# Shaping a minibinder against a VapC toxin

A tryptophan, its broad indole ring flanked by nearby histidines, sits on one helix of our target, a type II toxin-antitoxin system VapC family toxin from Deinococcus. All structures and outcomes here are computed predictions, not laboratory measurements.

Target sequence: MKFLVDTNVISEMSKPQPEPSVARWLASTPLQDVALSVITLGELKRGILAAPNEQRRNKLQHWYDHTFLRLFEGRVLDLTPAVMDEWAWRYQAARTAGNTPASMDSLIAATAAAHGLTVVTRNESDFAPMQVNVLNLWKEK

Starting minibinder, 63 residues: MSRMEKALEKLEEGLKNNAGFFRAFDVYMDVSIEKEGKPFSEEDEKLYEEMEKKIQEYIDKNK

In silico complex, binder last:
Amino acid sequence: MKFLVDTNVISEMSKPQPEPSVARWLASTPLQDVALSVITLGELKRGILAAPNEQRRNKLQHWYDHTFLRLFEGRVLDLTPAVMDEWAWRYQAARTAGNTPASMDSLIAATAAAHGLTVVTRNESDFAPMQVNVLNLWKEK
Amino acid sequence: MSRMEKALEKLEEGLKNNAGFFRAFDVYMDVSIEKEGKPFSEEDEKLYEEMEKKIQEYIDKNK
């Protein structure tokens, strides 16, 4: 595993016409190298529950249960004691520097740091306070 | 080609690389939801089983 993708990447992957740089990265990246945070699973599930149309909600739920979770089984990373220890150290350092991180993004960043992974995201600034490796596919050619 | 044969072809095309697997999964989900709503013919059941097989093979390759 090398990469921890956020919700923005998952959303882009589901589009009929994904951003070309994202599509190229996916085509050249072994999927075994791609992991998810449990935070990202929660965000996806919440988004499914918020869908206003019952037929759309049902389709998204089937996708989540019958394909998505099956594909990433074994590559969904938990908030373990080791992750939370990494989080506490980095979060407090960011606060001391006057740059309080967003709560959920800080946990994703700590997960990546604990596993030596690069966060793949559209929103580099959301992870900057945690001083983790970030790859923004939307800025690559 | 029948509608279900076209769906299987789209699913197979999507599974050729990691950039297309969401499209393939989308096809599989549309058929799965339709199956919940009404009985399939024997022919359509066989095509659905082939879709399931292709999906499982892709998942197994990428574990």

Each variant is built on the running best and compared with it. That role first falls to the starting design, which has no reliable placement on the target.

## The binder's second and third helices

Problem: Is changing binder Phe21 to Glu and Ile33 to Val harmful or helpful?

Solution: Harmful, the prediction suggests. The second helix trades a ring for a charge and shortens a hydrophobic side chain. Neither design docks convincingly, so contacts cannot explain the decline.

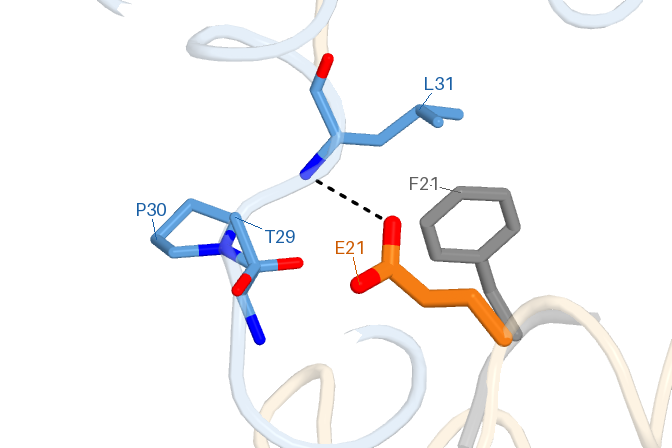
Phe21 to Glu near target Thr29, Pro30 and Leu31, with the old binder overlaid on the new pose (old side chain gray, new orange, target blue). In every panel, a dashed line is a polar contact in that particular model; the text follows the consensus of the predictions, so the two can differ.

Problem: What are binder Phe25 to Pro and Tyr28 to Ala likely to do to binding?

Solution: Likely diminish it, as modelled. Placement stays uncertain. Two aromatic rings disappear, and proline, lacking a backbone amide hydrogen, may disturb the second helix.

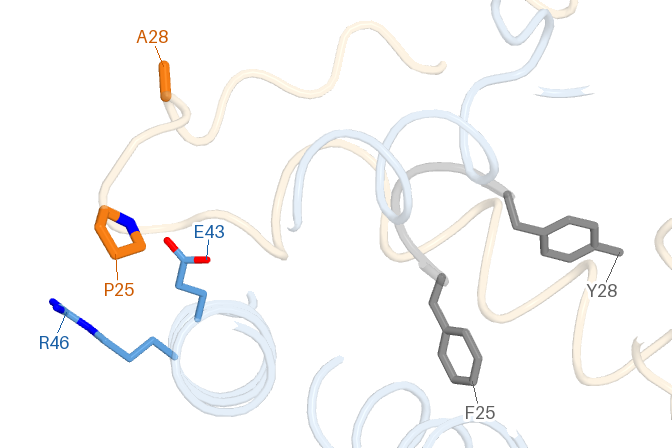
Phe25 to Pro and Tyr28 to Ala near target Glu43 and Arg46, with the old binder overlaid on the new pose.

Problem: Up, down, or flat: binding after binder Tyr58 to Met and Asn62 to Trp?

Solution: Down, by prediction. The third helix loses one ring and gains another, but no dependable pose shows why that hurts.

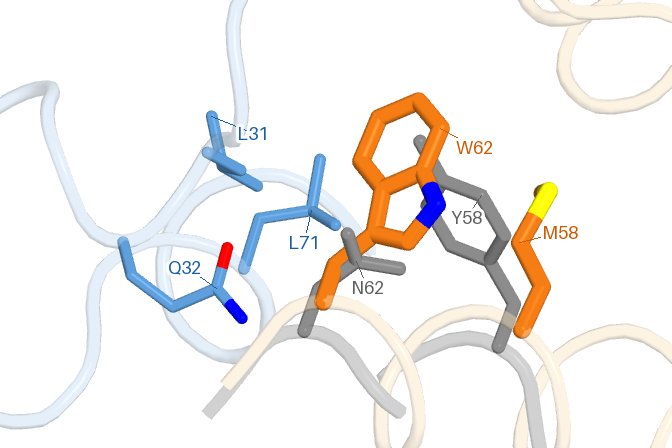
Tyr58 to Met and Asn62 to Trp near target Leu31, Gln32 and Leu71.

Problem: Do Asn62 to Ser and Lys63 to Arg, at the binder's tail, do anything to binding at all?

Solution: Not really, they are predicted to be neutral. Polarity and charge are preserved, and docking remains unresolved.

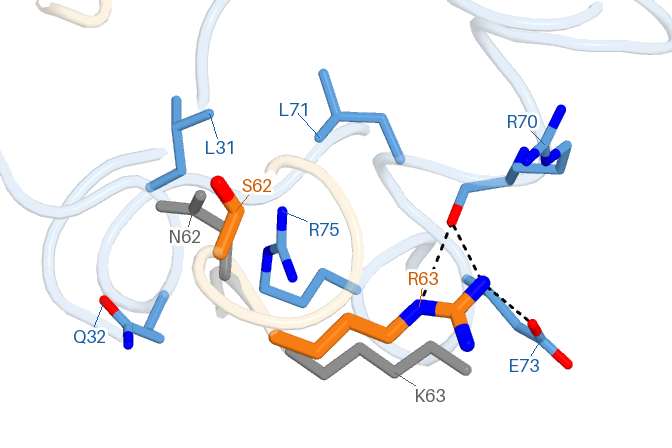
Asn62 to Ser and Lys63 to Arg near target Gln32, Arg70 and Glu73.

Problem: Does the variant with Phe22 to Met and Gln56 to Trp bind more tightly than the running best?

Solution: No, less tightly, as computed. With one substitution on each helix, there are still no trustworthy contacts to interpret. The starting design stays.

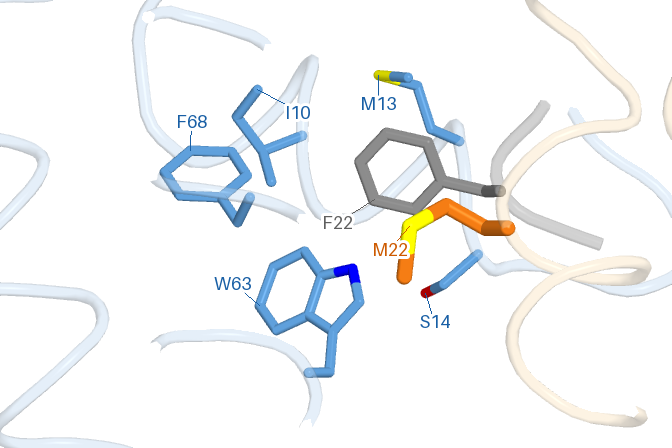
Phe22 to Met near target Ile10, Met13 and Trp63.

## Around target His62 and Trp63

Problem: A quick check on binder Met29 to Ala and Ser32 to Leu: gain, loss, or wash?

Solution: A large predicted gain, and both substitutions carry forward. A well-defined pose appears, with binder Ala29 against target His62 and Trp63, and binder Leu32 against target His62 and His66. Alanine may let the helices approach while leucine covers the histidine rings, but neither can take the credit alone.

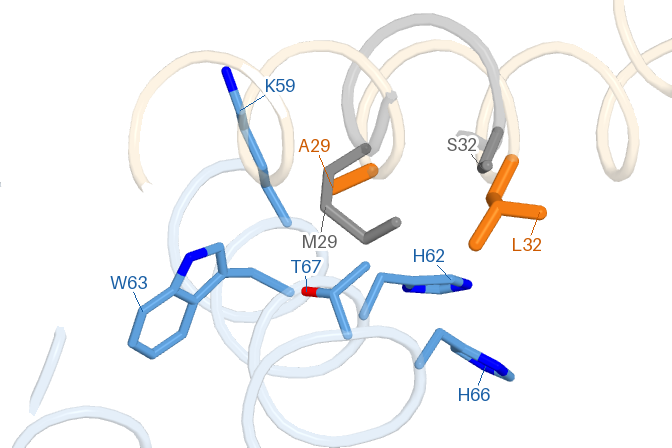
Met29 to Ala and Ser32 to Leu near target His62, Trp63 and His66.

Problem: Is changing binder Ala19 to Tyr and Lys63 to Ile harmful or helpful?

Solution: Very harmful, the prediction suggests, and the pose becomes uncertain. Binder Ala19 rests on target Ala27 in the running best, while binder Lys63 forms a salt bridge with target Glu73. Crowding, lost charge or both could be responsible.

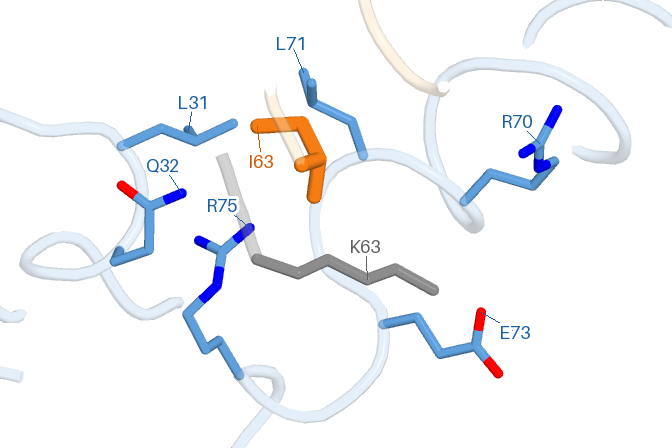
Lys63 to Ile near target Arg70, Glu73 and Arg75.

## The target's hydrophobic patch and its rim

Problem: What are binder Phe22 to Asn and Lys63 to Ala likely to do to binding?

Solution: Likely diminish it sharply, as modelled, leaving no reliable placement. Binder Phe22 nestles against target Ile10, Met13 and Trp63, greasy surroundings that probably suit asparagine poorly. Alanine also cannot pair with target Glu73, so the cause is ambiguous.

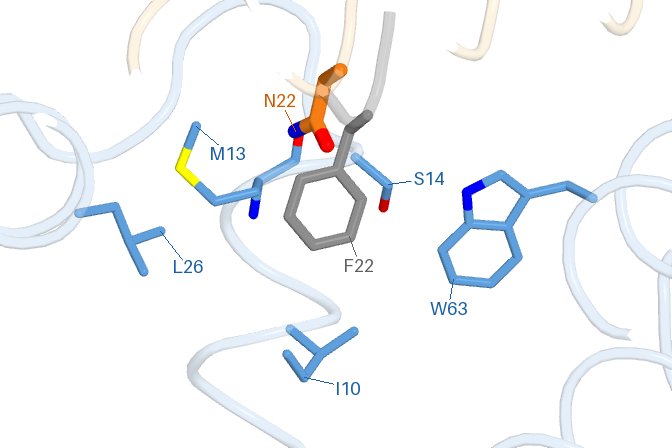
Phe22 to Asn near target Ile10, Met13 and Trp63.

Problem: Up, down, or flat: binding after binder Asn18 to Gly and Phe25 to Trp?

Solution: Far down, by prediction, with no settled pose. Beforehand, binder Asn18 touches target Leu26 and Leu31 and hydrogen-bonds to the target's Thr29 backbone, while binder Phe25 meets target Trp63, Thr67, Phe68 and Leu71. Glycine has no side chain to offer, and tryptophan may be too large.

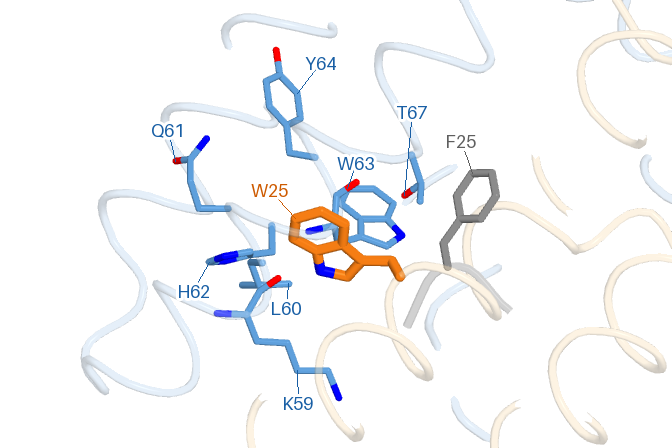
Phe25 to Trp, overlaid on the earlier pose, near target His62, Trp63 and Thr67.

Problem: Do binder Phe22 to Tyr and Ile33 to Met do anything to binding at all?

Solution: Not really, they are computed to be neutral, and neither is kept. Binder Tyr22 retains target Met13 and Trp63, exchanging Ile10 for Ser14. Methionine, like isoleucine, lies against target Asn58, Lys59 and His62. Similar chemistry seems to suffice here.

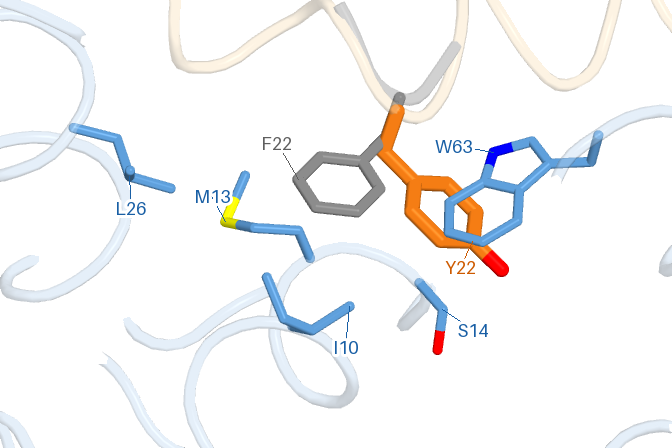
Phe22 to Tyr near target Met13, Ser14 and Trp63.

Problem: Does the variant with Ala29 to Ile and Gln56 to Asn bind more tightly than the running best?

Solution: No, far less tightly, as predicted. Binder Ile29 still touches target His62 and Trp63, and binder Asn56 keeps the hydrogen bond to target Arg70. However, binder Phe22 shifts from target Trp63 to Leu26 and Leu71, and binder Phe25 loses target Phe68 and Leu71. Bulk at binder position 29 may disturb neighbouring packing, which would also fit the original methionine's poor showing.

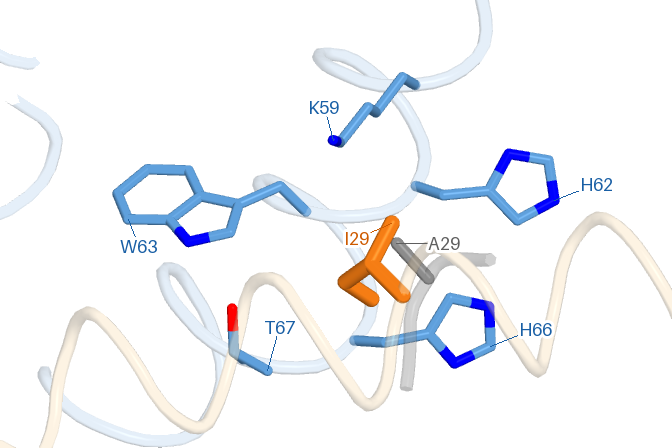
Ala29 to Ile near target His62 and Trp63.

## Around target Arg70 and Leu71

Problem: A quick check on binder Ile59 to Glu and Lys63 to Tyr: gain, loss, or wash?

Solution: A large predicted loss, and docking becomes unreliable. Binder Ile59 leans on target Arg70 and Leu71. Glutamate could attract the arginine but probably suits the leucine poorly, while tyrosine removes the charge facing target Glu73.

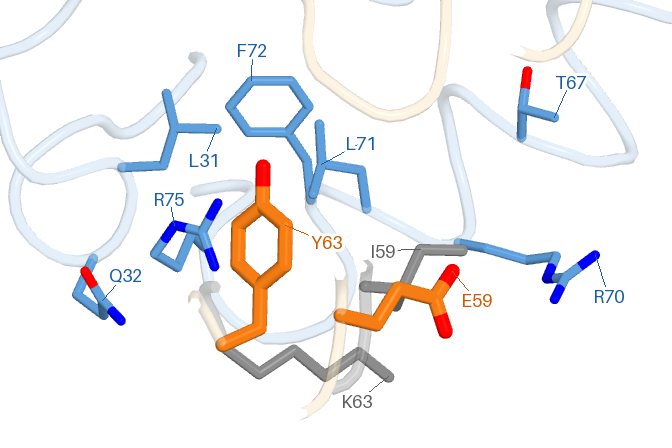
Ile59 to Glu and Lys63 to Tyr, overlaid on the earlier pose, near target Leu31, Arg70 and Leu71.

Problem: Is changing binder Phe21 to Met and Gln56 to Asp harmful or helpful?

Solution: Helpful, the prediction suggests, and both join the running best. Binder Met21 keeps the ring's contacts with target Leu31 and Leu71. Binder Asp56 turns a hydrogen bond with target Arg70 into a salt bridge, as binder Glu52 loses its own bridge there. Target Phe68 passes from binder Phe25 to binder Phe22. Better charge placement or methionine's flexibility could explain the gain.

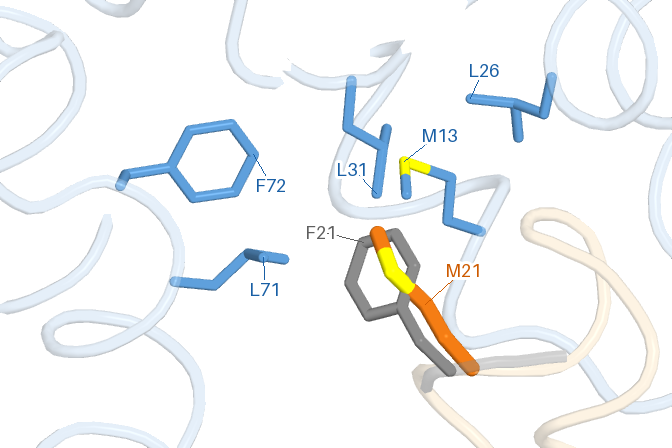
Phe21 to Met near target Leu26, Leu31 and Leu71.

## Around target Asn58 and Lys59

Problem: What are binder Arg23 to Lys and Ile33 to Val likely to do to binding?

Solution: Likely nothing, as modelled, so neither is adopted. Arginine only grazes the target loop around Pro16, whereas lysine hydrogen-bonds to that proline's backbone. Valine preserves contact with target Asn58, Lys59 and His62. An added hydrogen bond need not improve a design.

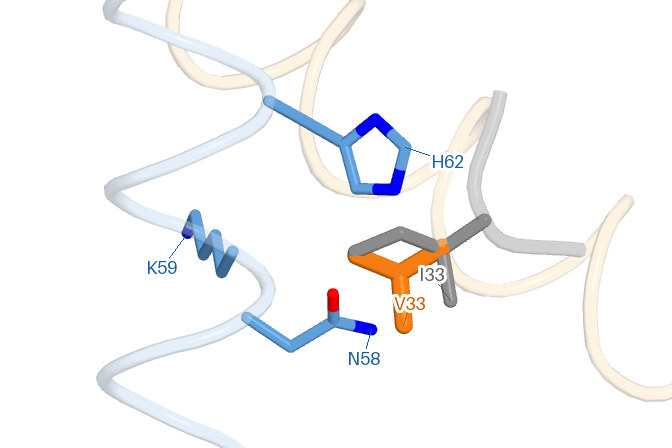
Ile33 to Val near target Asn58, Lys59 and His62.

Problem: Up, down, or flat: binding after binder Asp26 to Asn and Ile33 to Leu?

Solution: Far down, by prediction, with placement now uncertain. Binder Asp26 forms a salt bridge with target Lys59 that neutral asparagine cannot reproduce. Since valine and methionine appear tolerated at binder position 33, lost charge is the likelier cause, though leucine may contribute.

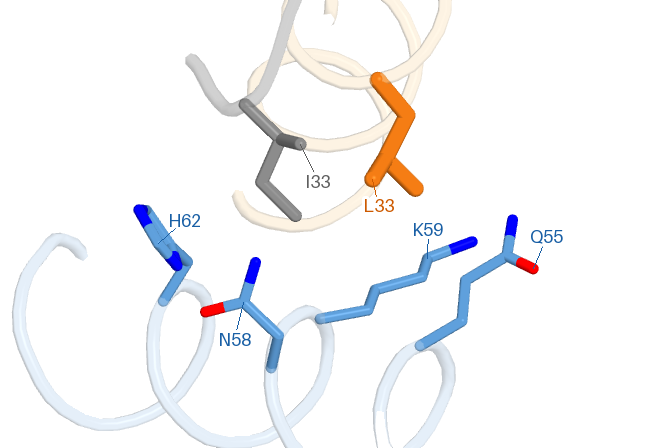
Ile33 to Leu, overlaid on the earlier pose, near target Asn58, Lys59 and His62.

Problem: Do binder Ile33 to Val and Gly37 to Glu do anything to binding at all?

Solution: Not really, they are predicted to be neutral, and the running best stands. Valine keeps target Lys59 but loses Asn58 and His62. Glutamate just brushes target Gln55, where glycine has no steady partner. A new hydrogen bond from binder Glu36 to target Asn58 may offset the lost packing.

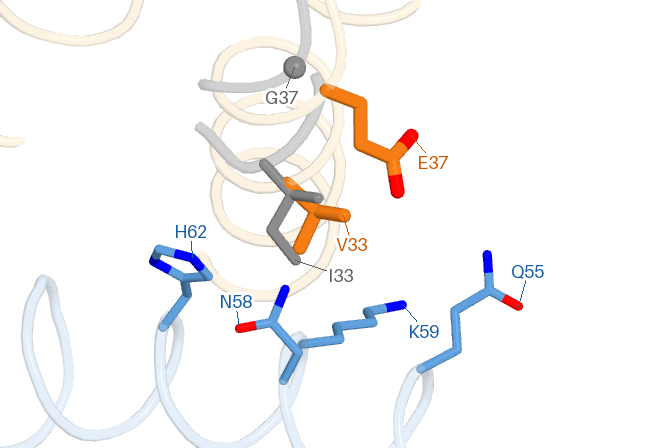
Ile33 to Val and Gly37 to Glu near target Gln55, Asn58 and Lys59.

## The whole interface

The overall best carries Phe21 to Met, Met29 to Ala, Ser32 to Leu and Gln56 to Asp. It has a confidently modelled interface and is predicted to bind far better than the start.

Final sequence: MSRMEKALEKLEEGLKNNAGMFRAFDVYADVLIEKEGKPFSEEDEKLYEEMEKKIDEYIDKNK

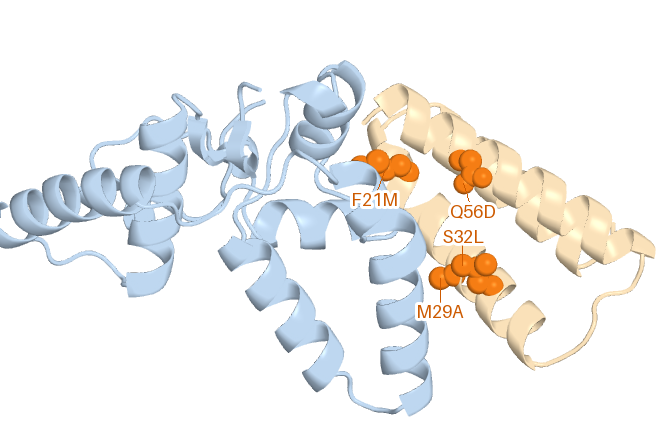
The final complex, with the target pale blue, the binder pale orange and side chains that differ from the start as orange spheres.

What does this target want? The predictions most strongly favor small Ala29 together with hydrophobic Leu32 on the binder, facing target His62, Trp63 and His66. Across the hydrophobic patch, they favor phenylalanine or tyrosine at binder position 22, nonpolar Met21, Phe25 and Ile59, and Asn18 to hydrogen-bond with the target backbone. They also favor acids opposite the target's bases: binder Asp26 and Asp30 at target Lys59, and binder Asp56 at target Arg70. Binder position 33 accepts isoleucine, valine or methionine.

Because substitutions come in pairs, individual warnings are inferences. On the binder, the predictions favor avoiding extra bulk at positions 19, 25 and 29, glycine at 18, a small polar group at 22, a charge at 59, and loss of the acid at 26.